Designing a minibinder against phosphoribosylglycinamide formyltransferase 1

Our target was phosphoribosylglycinamide formyltransferase 1 from the Microgenomates group, or possibly one domain of it: MKIAFYGGQSTGMIVLLNLIAKGHNIRAVFCEDEKIEKIAEEFNLQIFPKHKLDDQELIEKLAKQIDLLLCCHGKKIFSPHLVKSIPCINIHPCLYKYKGAKPILRLINDGVNKASVASHWMTEKVDGGKVIVEKFIRIDSIKNKVEADVYNDLYPLYIEVVNATLAKIHRHA

The starting binder had 70 residues: MTSDEKLLLNLIQILADVYDGEIDGSKPPKKISKSSFKKALKLAKKVFPDFSKEEIKKLAEKKFGKYVKD

Folding the sequences together gives this model.
Amino acid sequence: MKIAFYGGQSTGMIVLLNLIAKGHNIRAVFCEDEKIEKIAEEFNLQIFPKHKLDDQELIEKLAKQIDLLLCCHGKKIFSPHLVKSIPCINIHPCLYKYKGAKPILRLINDGVNKASVASHWMTEKVDGGKVIVEKFIRIDSIKNKVEADVYNDLYPLYIEVVNATLAKIHRHA
Amino acid sequence: MTSDEKLLLNLIQILADVYDGEIDGSKPPKKISKSSFKKALKLAKKVFPDFSKEEIKKLAEKKFGKYVKD
Repeated sequence: MKIAFYGGQSTGMIVLLNLIAKGHNIRAVFCEDEKIEKIAEEFNLQIFPKHKLDDQELIEKLAKQIDLLLCCHGKKIFSPHLVKSIPCINIHPCLYKYKGAKPILRLINDGVNKASVASHWMTEKVDGGKVIVEKFIRIDSIKNKVEADVYNDLYPLYIEVVNATLAKIHRHA
Repeated sequence: MTSDEKLLLNLIQILADVYDGEIDGSKPPKKISKSSFKKALKLAKKVFPDFSKEEIKKLAEKKFGKYVKD
């Protein structure tokens, strides 16, 4: 399976490194931030700035070369052209309850001890596509944690969900 | 230990696994090659420029030093 990656932040780094470690065929990396860029440079991956996701000519060319665009903590809203040209999957924490912005902060403020990571298809609707895999973890004393600690607790679940998602999609490709 | 220090250590563990061809960032490594450890520290400094090389080395050696082999 030929993959393009778009992502940022610590969770994006962890997912990208897991893809590299598993030997996935990564054909392009769209970088939300410099952390992703520096990792992609280290491993000699093809790098694009995030605004190239809006480059219709590039996207049409990539659609002939890749099977999937995997997004993890990318902040761009995908155009209808992009989601129609390439199968796109997003990784989102606590999708079962907290679609949209700041899901972990909202989880903490509500004191909800049930957290998750989910994969879902991307459509023109933000966070509106069908869920592929969702896995749950209990995080006790959530109100006593800061957002970064909750993300640190979720890293193993991000890896599990991404691996399960790619295995499921590969079987149907 | 701060959230940023936890993230730094998780990154170093995963990088060492990537460089060694081992794949389990959720568990302590059984063994880390010395060359992979050095590569992980170098990339960690690039990704976390606010940590000094000394801070990165001190934290990483405390956490992983016993798993690093000649």

The site was mostly helical. The target offered nonpolar side chains, including Met13, Ile14, Leu17, Phe43 and Ile159, alongside polar ones such as Ser10, Lys35, Glu42, Asn152 and Tyr155. The binder met them with its first helix, the following loop and the end of its second helix. Every structure and effect here was computed, and none came from a measurement. Each round made changes to the baseline, meaning the best binder so far.

Round one was p.Leu7Val + p.Asn10Asp + p.Leu43Ala. In the binder's first helix, Leu7 had rested against target Ser10 and Tyr155, and Asn10 had grazed target Asn152 and Tyr155. In its second, Leu43 had met target Glu42. Predicted binding was weaker. No reliable pose emerged, though shortening two leucines may have cost packing.

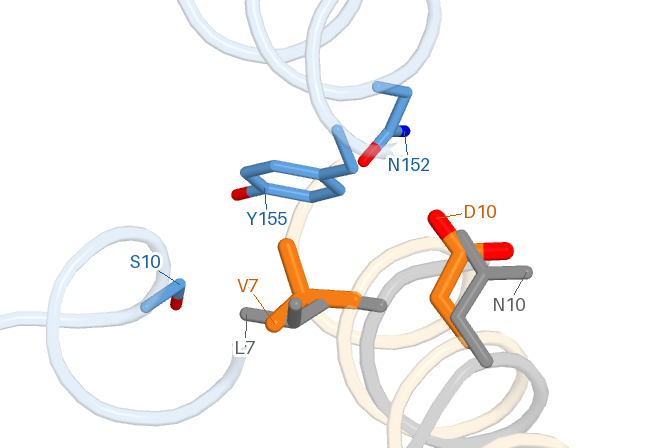
The changes p.Leu7Val + p.Asn10Asp near target Ser10, Asn152 and Tyr155, with old side chains gray, new ones orange and target residues blue. The close-ups each come from a single predicted structure, whose polar contacts are dashed; the description keeps to bonds found in a majority of the models.

Next came p.Leu7Asn + p.Tyr19Arg + p.Ile23Gln. Besides Leu7, the binder gave up Tyr19, which had hydrogen-bonded to target Glu42 and leaned on target Phe43, and the loop's Ile23, which had covered target Ala21 and Lys22. Computed binding went down sharply. The binder's placement became uncertain, perhaps because so much nonpolar surface was lost together.

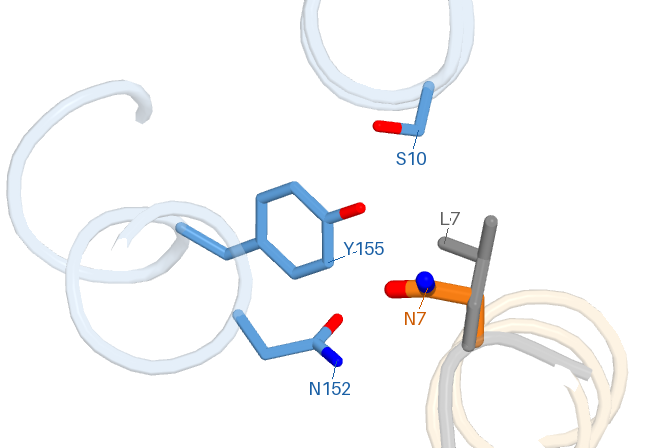
The p.Leu7Asn change, overlaid on the earlier pose, beside target Ser10, Asn152 and Tyr155.

Round three, p.Leu7Tyr + p.Ile14Val, enlarged position 7 and trimmed binder Ile14, which had sat against the target's own Ile14 and Leu17. The pair was predicted to be strongly deleterious. Without a trustworthy pose, crowding by the ring and a gap beside the valine were only guesses.

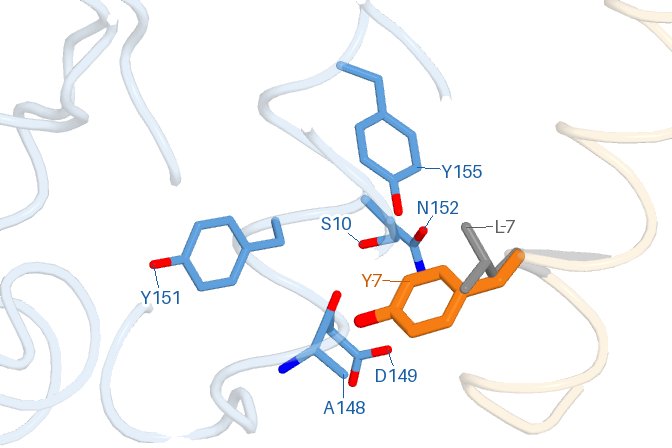
The p.Leu7Tyr change, overlaid on the earlier pose, among target Ser10, Tyr151, Asn152 and Tyr155.

In round four, p.Tyr19Phe + p.Lys46Arg, the binder's tyrosine beside target Glu42 was replaced, along with a second-helix lysine that had made a backbone hydrogen bond to target Lys38. This was computed to be unfavorable. The arginine kept that bond and added salt bridges to target Glu41 and Glu42, while the phenylalanine retained only target Phe43. The tyrosine hydroxyl may have been worth more than the added charge pairs.

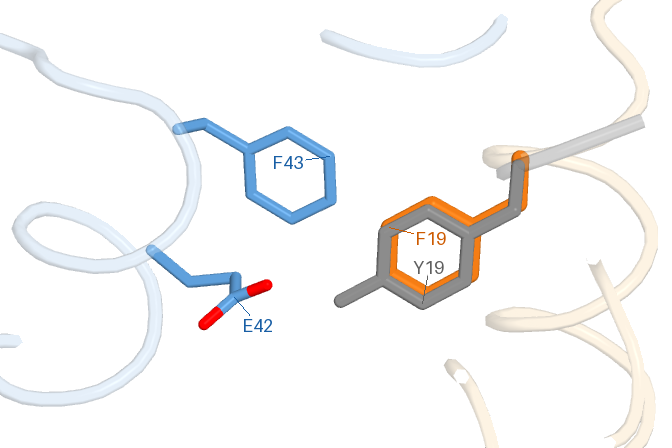
The p.Tyr19Phe change beside target Glu42 and Phe43.

Round five combined p.Leu7Ile + p.Leu11Phe + p.Lys46Gln, revisiting two binder positions and adding Leu11, which had only brushed target Leu17. Predicted binding was much weaker. No dependable contacts remained to explain it, although different branching and a large ring could have unsettled the first helix.

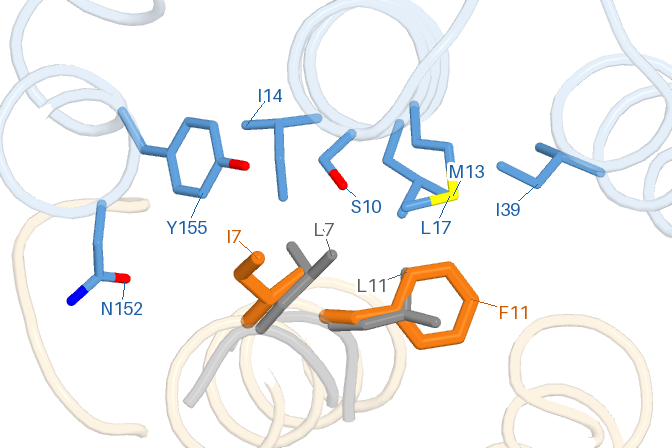
The changes p.Leu7Ile + p.Leu11Phe near target Ser10, Met13, Leu17 and Tyr155.

Round six brought p.Leu7Met + p.Leu15Tyr. The first leucine had touched target Ser10 and Tyr155, the second target Leu17. Computed binding went down, leaving the starting design as the baseline. The pose was unresolved, so neither change could be singled out.

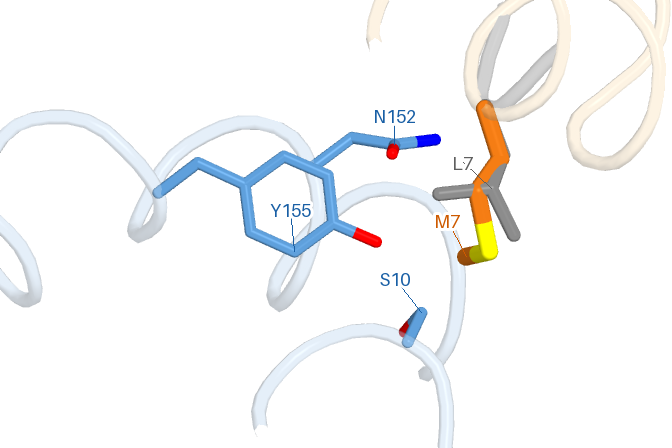
The p.Leu7Met change, overlaid on the earlier pose, near target Ser10, Asn152 and Tyr155.

Round seven, p.Leu7Glu + p.Ile23Ser, replaced that same leucine by target Ser10 and the loop isoleucine by target Ala21 and Lys22. Predicted binding was much stronger, and this became the baseline. Binder Glu7 hydrogen-bonded to target Ser10 and formed a salt bridge with target Lys35, while the serine made only glancing contact. Binder Asn10 also engaged target Asn152 and Tyr155, and binder Leu43 reached target Ile39. Glutamate probably suited this polar corner through a combination of reach and charge that valine, asparagine, tyrosine, isoleucine and methionine lacked, though none was tested alone.

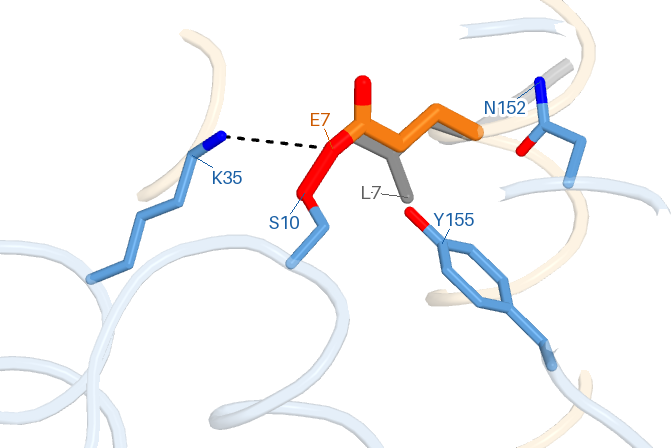
The p.Leu7Glu change among target Ser10, Lys35, Asn152 and Tyr155.

Round eight was p.Leu15Ile + p.Gly25Leu. In this baseline, binder Leu15 lay against target Leu17 and Phe43, and the loop's Gly25 scarcely reached target Ile159. Computed binding went up substantially, and both changes were carried forward. Binder Leu25 settled against target Asn18, Ala21 and Ile159. Binder Ile15 merely skimmed target Leu17, and binder Val18 left target Ala21, so the new loop packing seemed the likelier source of the gain.

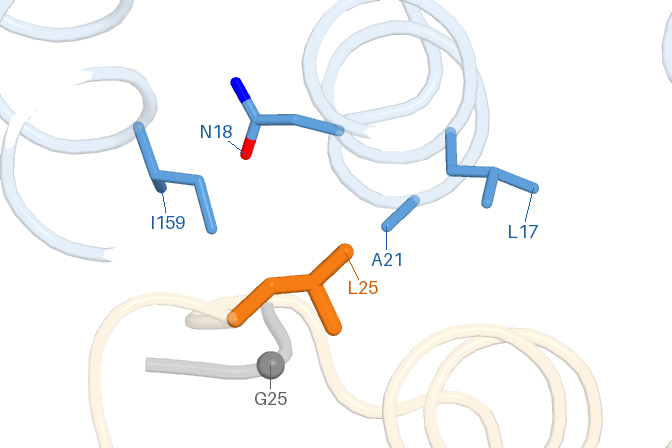
The p.Gly25Leu change near target Leu17, Asn18, Ala21 and Ile159.

In round nine, p.Ser3Phe + p.Leu43Glu, the old serine in the first helix had lightly touched target Val146 and Ala148, and the leucine had pressed on target Ile39 and Glu42. The pair was computed to be highly unfavorable. It could not be placed reliably; repulsion between the new glutamate and target Glu42 was one plausible cause.

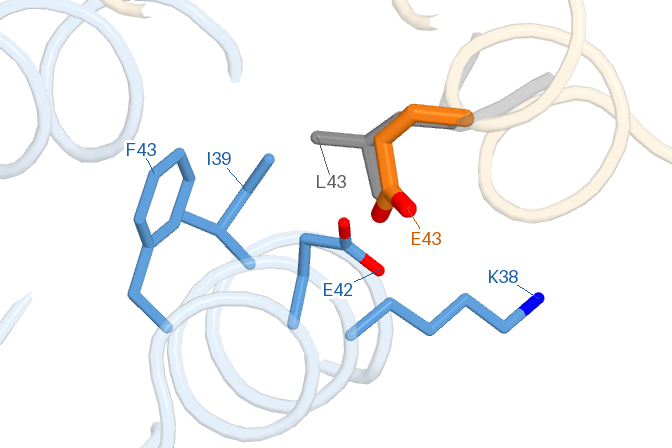
The p.Leu43Glu change beside target Lys38, Ile39, Glu42 and Phe43.

Round ten altered the binder's loop with p.Leu25Ser + p.Ser26Arg. Both old residues had contacted target Ile159, and the leucine also target Asn18 and Ala21. Computed binding fell steeply. The arginine formed a salt bridge with target Glu160, but the new serine found no lasting partner, and binder Tyr19, Leu43 and Phe48 lost some packing. A charge pair apparently could not replace that nonpolar fit.

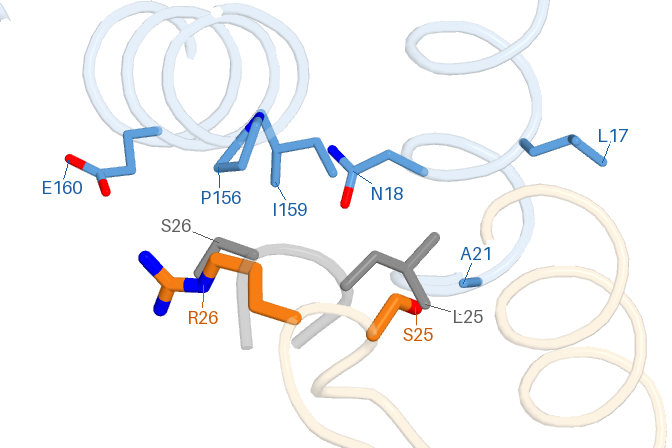
The changes p.Leu25Ser + p.Ser26Arg near target Asn18, Ala21, Ile159 and Glu160.

Then came p.Leu25Ile + p.Leu43Gln + p.Phe48Tyr, affecting the binder's leucines beside target Ile159 and Ile39, respectively, and a loop phenylalanine that had rested on target Lys35. Predicted binding was far weaker. With no convincing pose, the effects of altered shape and added polarity could not be separated.

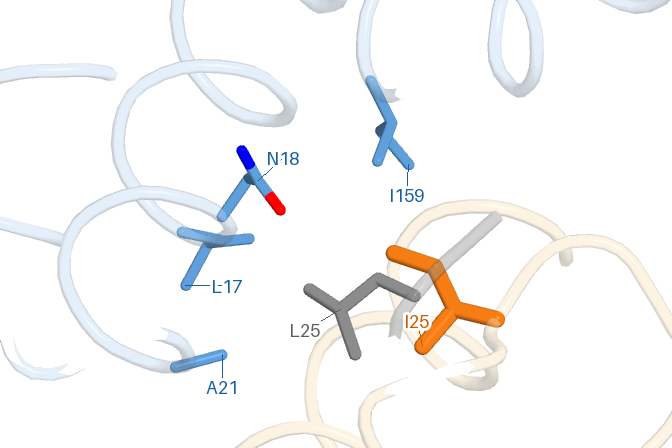
The p.Leu25Ile change, overlaid on the earlier pose, near target Leu17, Asn18, Ala21 and Ile159.

Round twelve introduced two rings, p.Ser26Phe + p.Val47Tyr. The loop serine had touched target Ile159, and the second-helix valine had nestled against target Met13 and Lys35. This was predicted to be severely deleterious. The binding geometry was uncertain, but the rings may have been too large for those spaces.

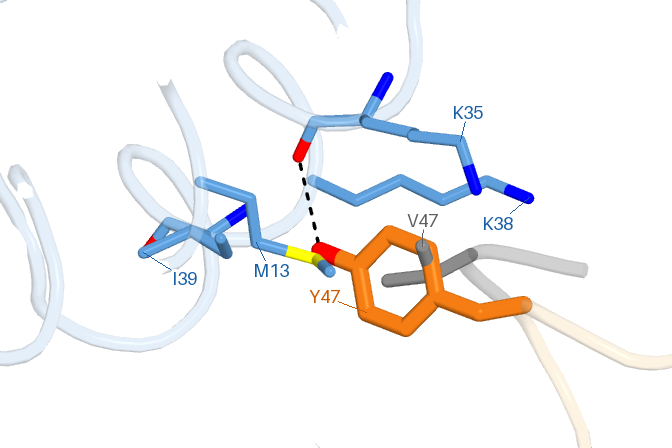
The p.Val47Tyr change among target Met13, Lys35, Lys38 and Ile39.

Round thirteen was p.Asn10Tyr + p.Ile14Trp + p.Lys46Trp. The asparagine had hydrogen-bonded to target Asn152, the isoleucine had met target Ile14 and Leu17, and the lysine had lain along target Lys38. Computed binding went down a long way. No pose was dependable, and I suspect the added bulk kept the helices from seating.

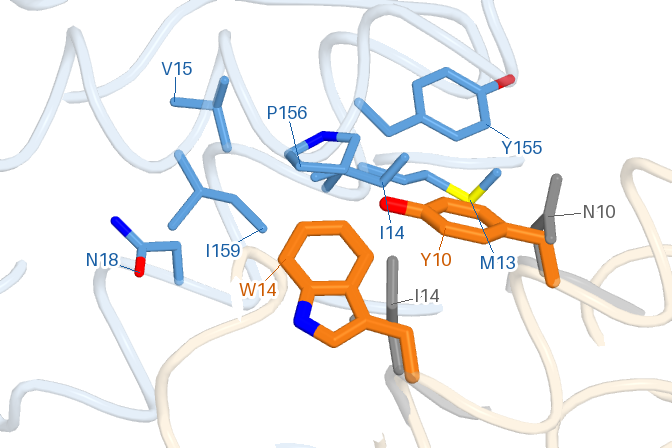
The changes p.Asn10Tyr + p.Ile14Trp, overlaid on the earlier pose, near target Ile14, Asn18, Tyr155 and Ile159.

In round fourteen, p.Leu11Glu + p.Ile14Leu, the old leucine had by now been packing against target Met13 and Ile14, and the isoleucine against target Ile14 and Leu17. The result was computed to be very unfavorable. Binder Glu11 gained a hydrogen bond to target Ser10 and a salt bridge to target Lys35, the same partners seen in round seven. Yet it lost target Ile14, binder Leu14 missed target Leu17, and binder Leu25 left target Ile159. Here the polar bonds probably came at the expense of more valuable packing.

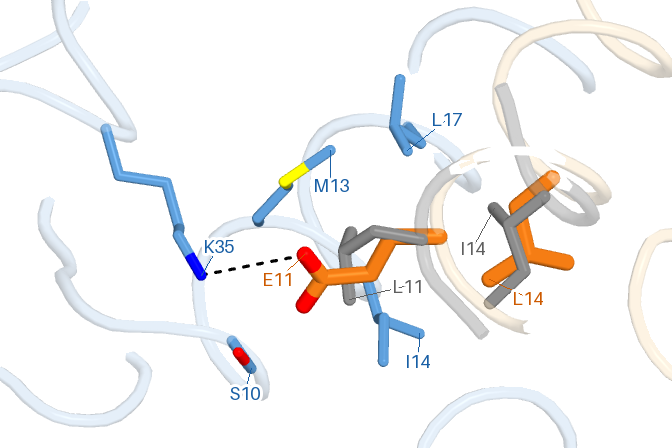
The changes p.Leu11Glu + p.Ile14Leu among target Ser10, Met13, Ile14, Leu17 and Lys35.

Round fifteen, p.Lys6Tyr + p.Leu43Arg, replaced a first-helix lysine that had formed a salt bridge with target Asp149, and the leucine against target Ile39 and Glu42. Predicted binding was much weaker. The tyrosine hydrogen-bonded to target Asp149, and the arginine paired with target Glu42 but lost target Ile39. Binder Glu7 also lost its hydrogen bond to target Ser10, and binder Val18 left target Leu17, suggesting that the new contacts disturbed the wider fit.

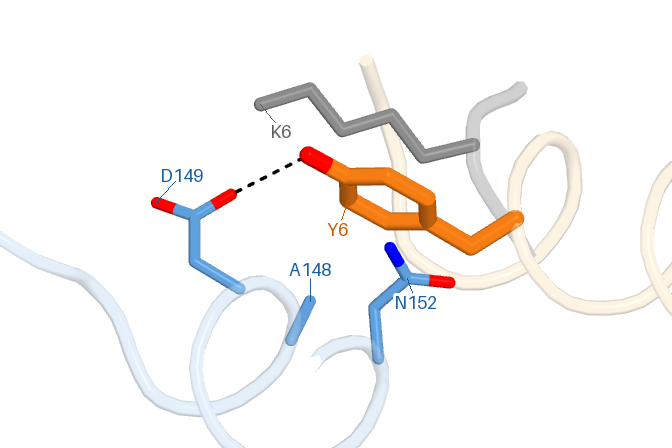
The p.Lys6Tyr change beside target Ala148, Asp149 and Asn152.

Round sixteen applied p.Asp4Ala + p.Asn10Gln + p.Ser33Lys to the baseline from round eight. Neither the first-helix aspartate nor the loop serine had held a steady target contact, while the asparagine had engaged target Asn152 and Tyr155. The set was predicted to be beneficial and was kept. Binder Gln10 hydrogen-bonded to both the side chain and backbone of target Asn152, and the other two new residues had no regular partners. Binder Glu7 lost its salt bridge to target Lys35 but gained hydrogen bonds with target Tyr155 and Asn152. Glutamine's extra reach may have helped, though the shift in overall charge could also have contributed.

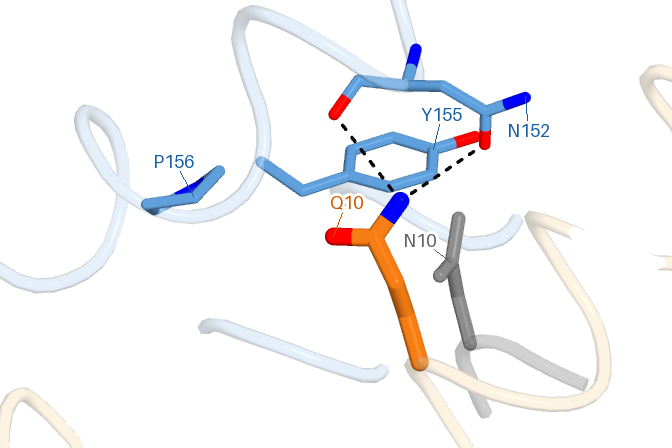
The p.Asn10Gln change near target Asn152, Tyr155 and Pro156.

That was the best design overall, with much stronger predicted binding than the start and a confidently modelled interface. It carried p.Asp4Ala + p.Leu7Glu + p.Asn10Gln + p.Leu15Ile + p.Ile23Ser + p.Gly25Leu + p.Ser33Lys.

Its sequence was: MTSAEKELLQLIQIIADVYDGESDLSKPPKKIKKSSFKKALKLAKKVFPDFSKEEIKKLAEKKFGKYVKD

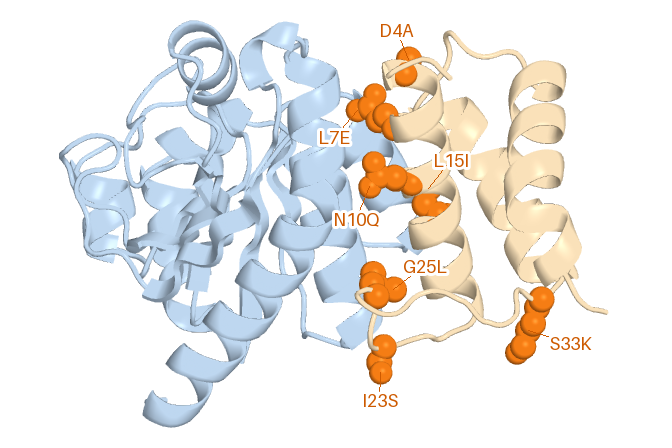
The whole final complex, with the target pale blue, the binder pale orange and side chains that differ from the start as orange spheres.

So what did this target want? Changes always came in groups, so each preference was an inference. The predictions favored a moderately sized aliphatic core, with binder Leu11, Ile14, Ile15 and Val18 over target Met13, Ile14, Leu17 and Phe43. Binder Leu25 extended that surface toward target Ala21 and Ile159, and binder Leu43 and Val47 covered target Ile39.

Around that core, they favored well-placed hydrogen bonds: binder Ser3 with target Asp149, binder Glu7 with target Ser10 and Tyr155, binder Gln10 with target Asn152, and binder Tyr19 with target Glu42. They disfavored new aromatic bulk at the interface, charged side chains at binder positions 11 and 43, and salt bridges gained at the cost of existing packing.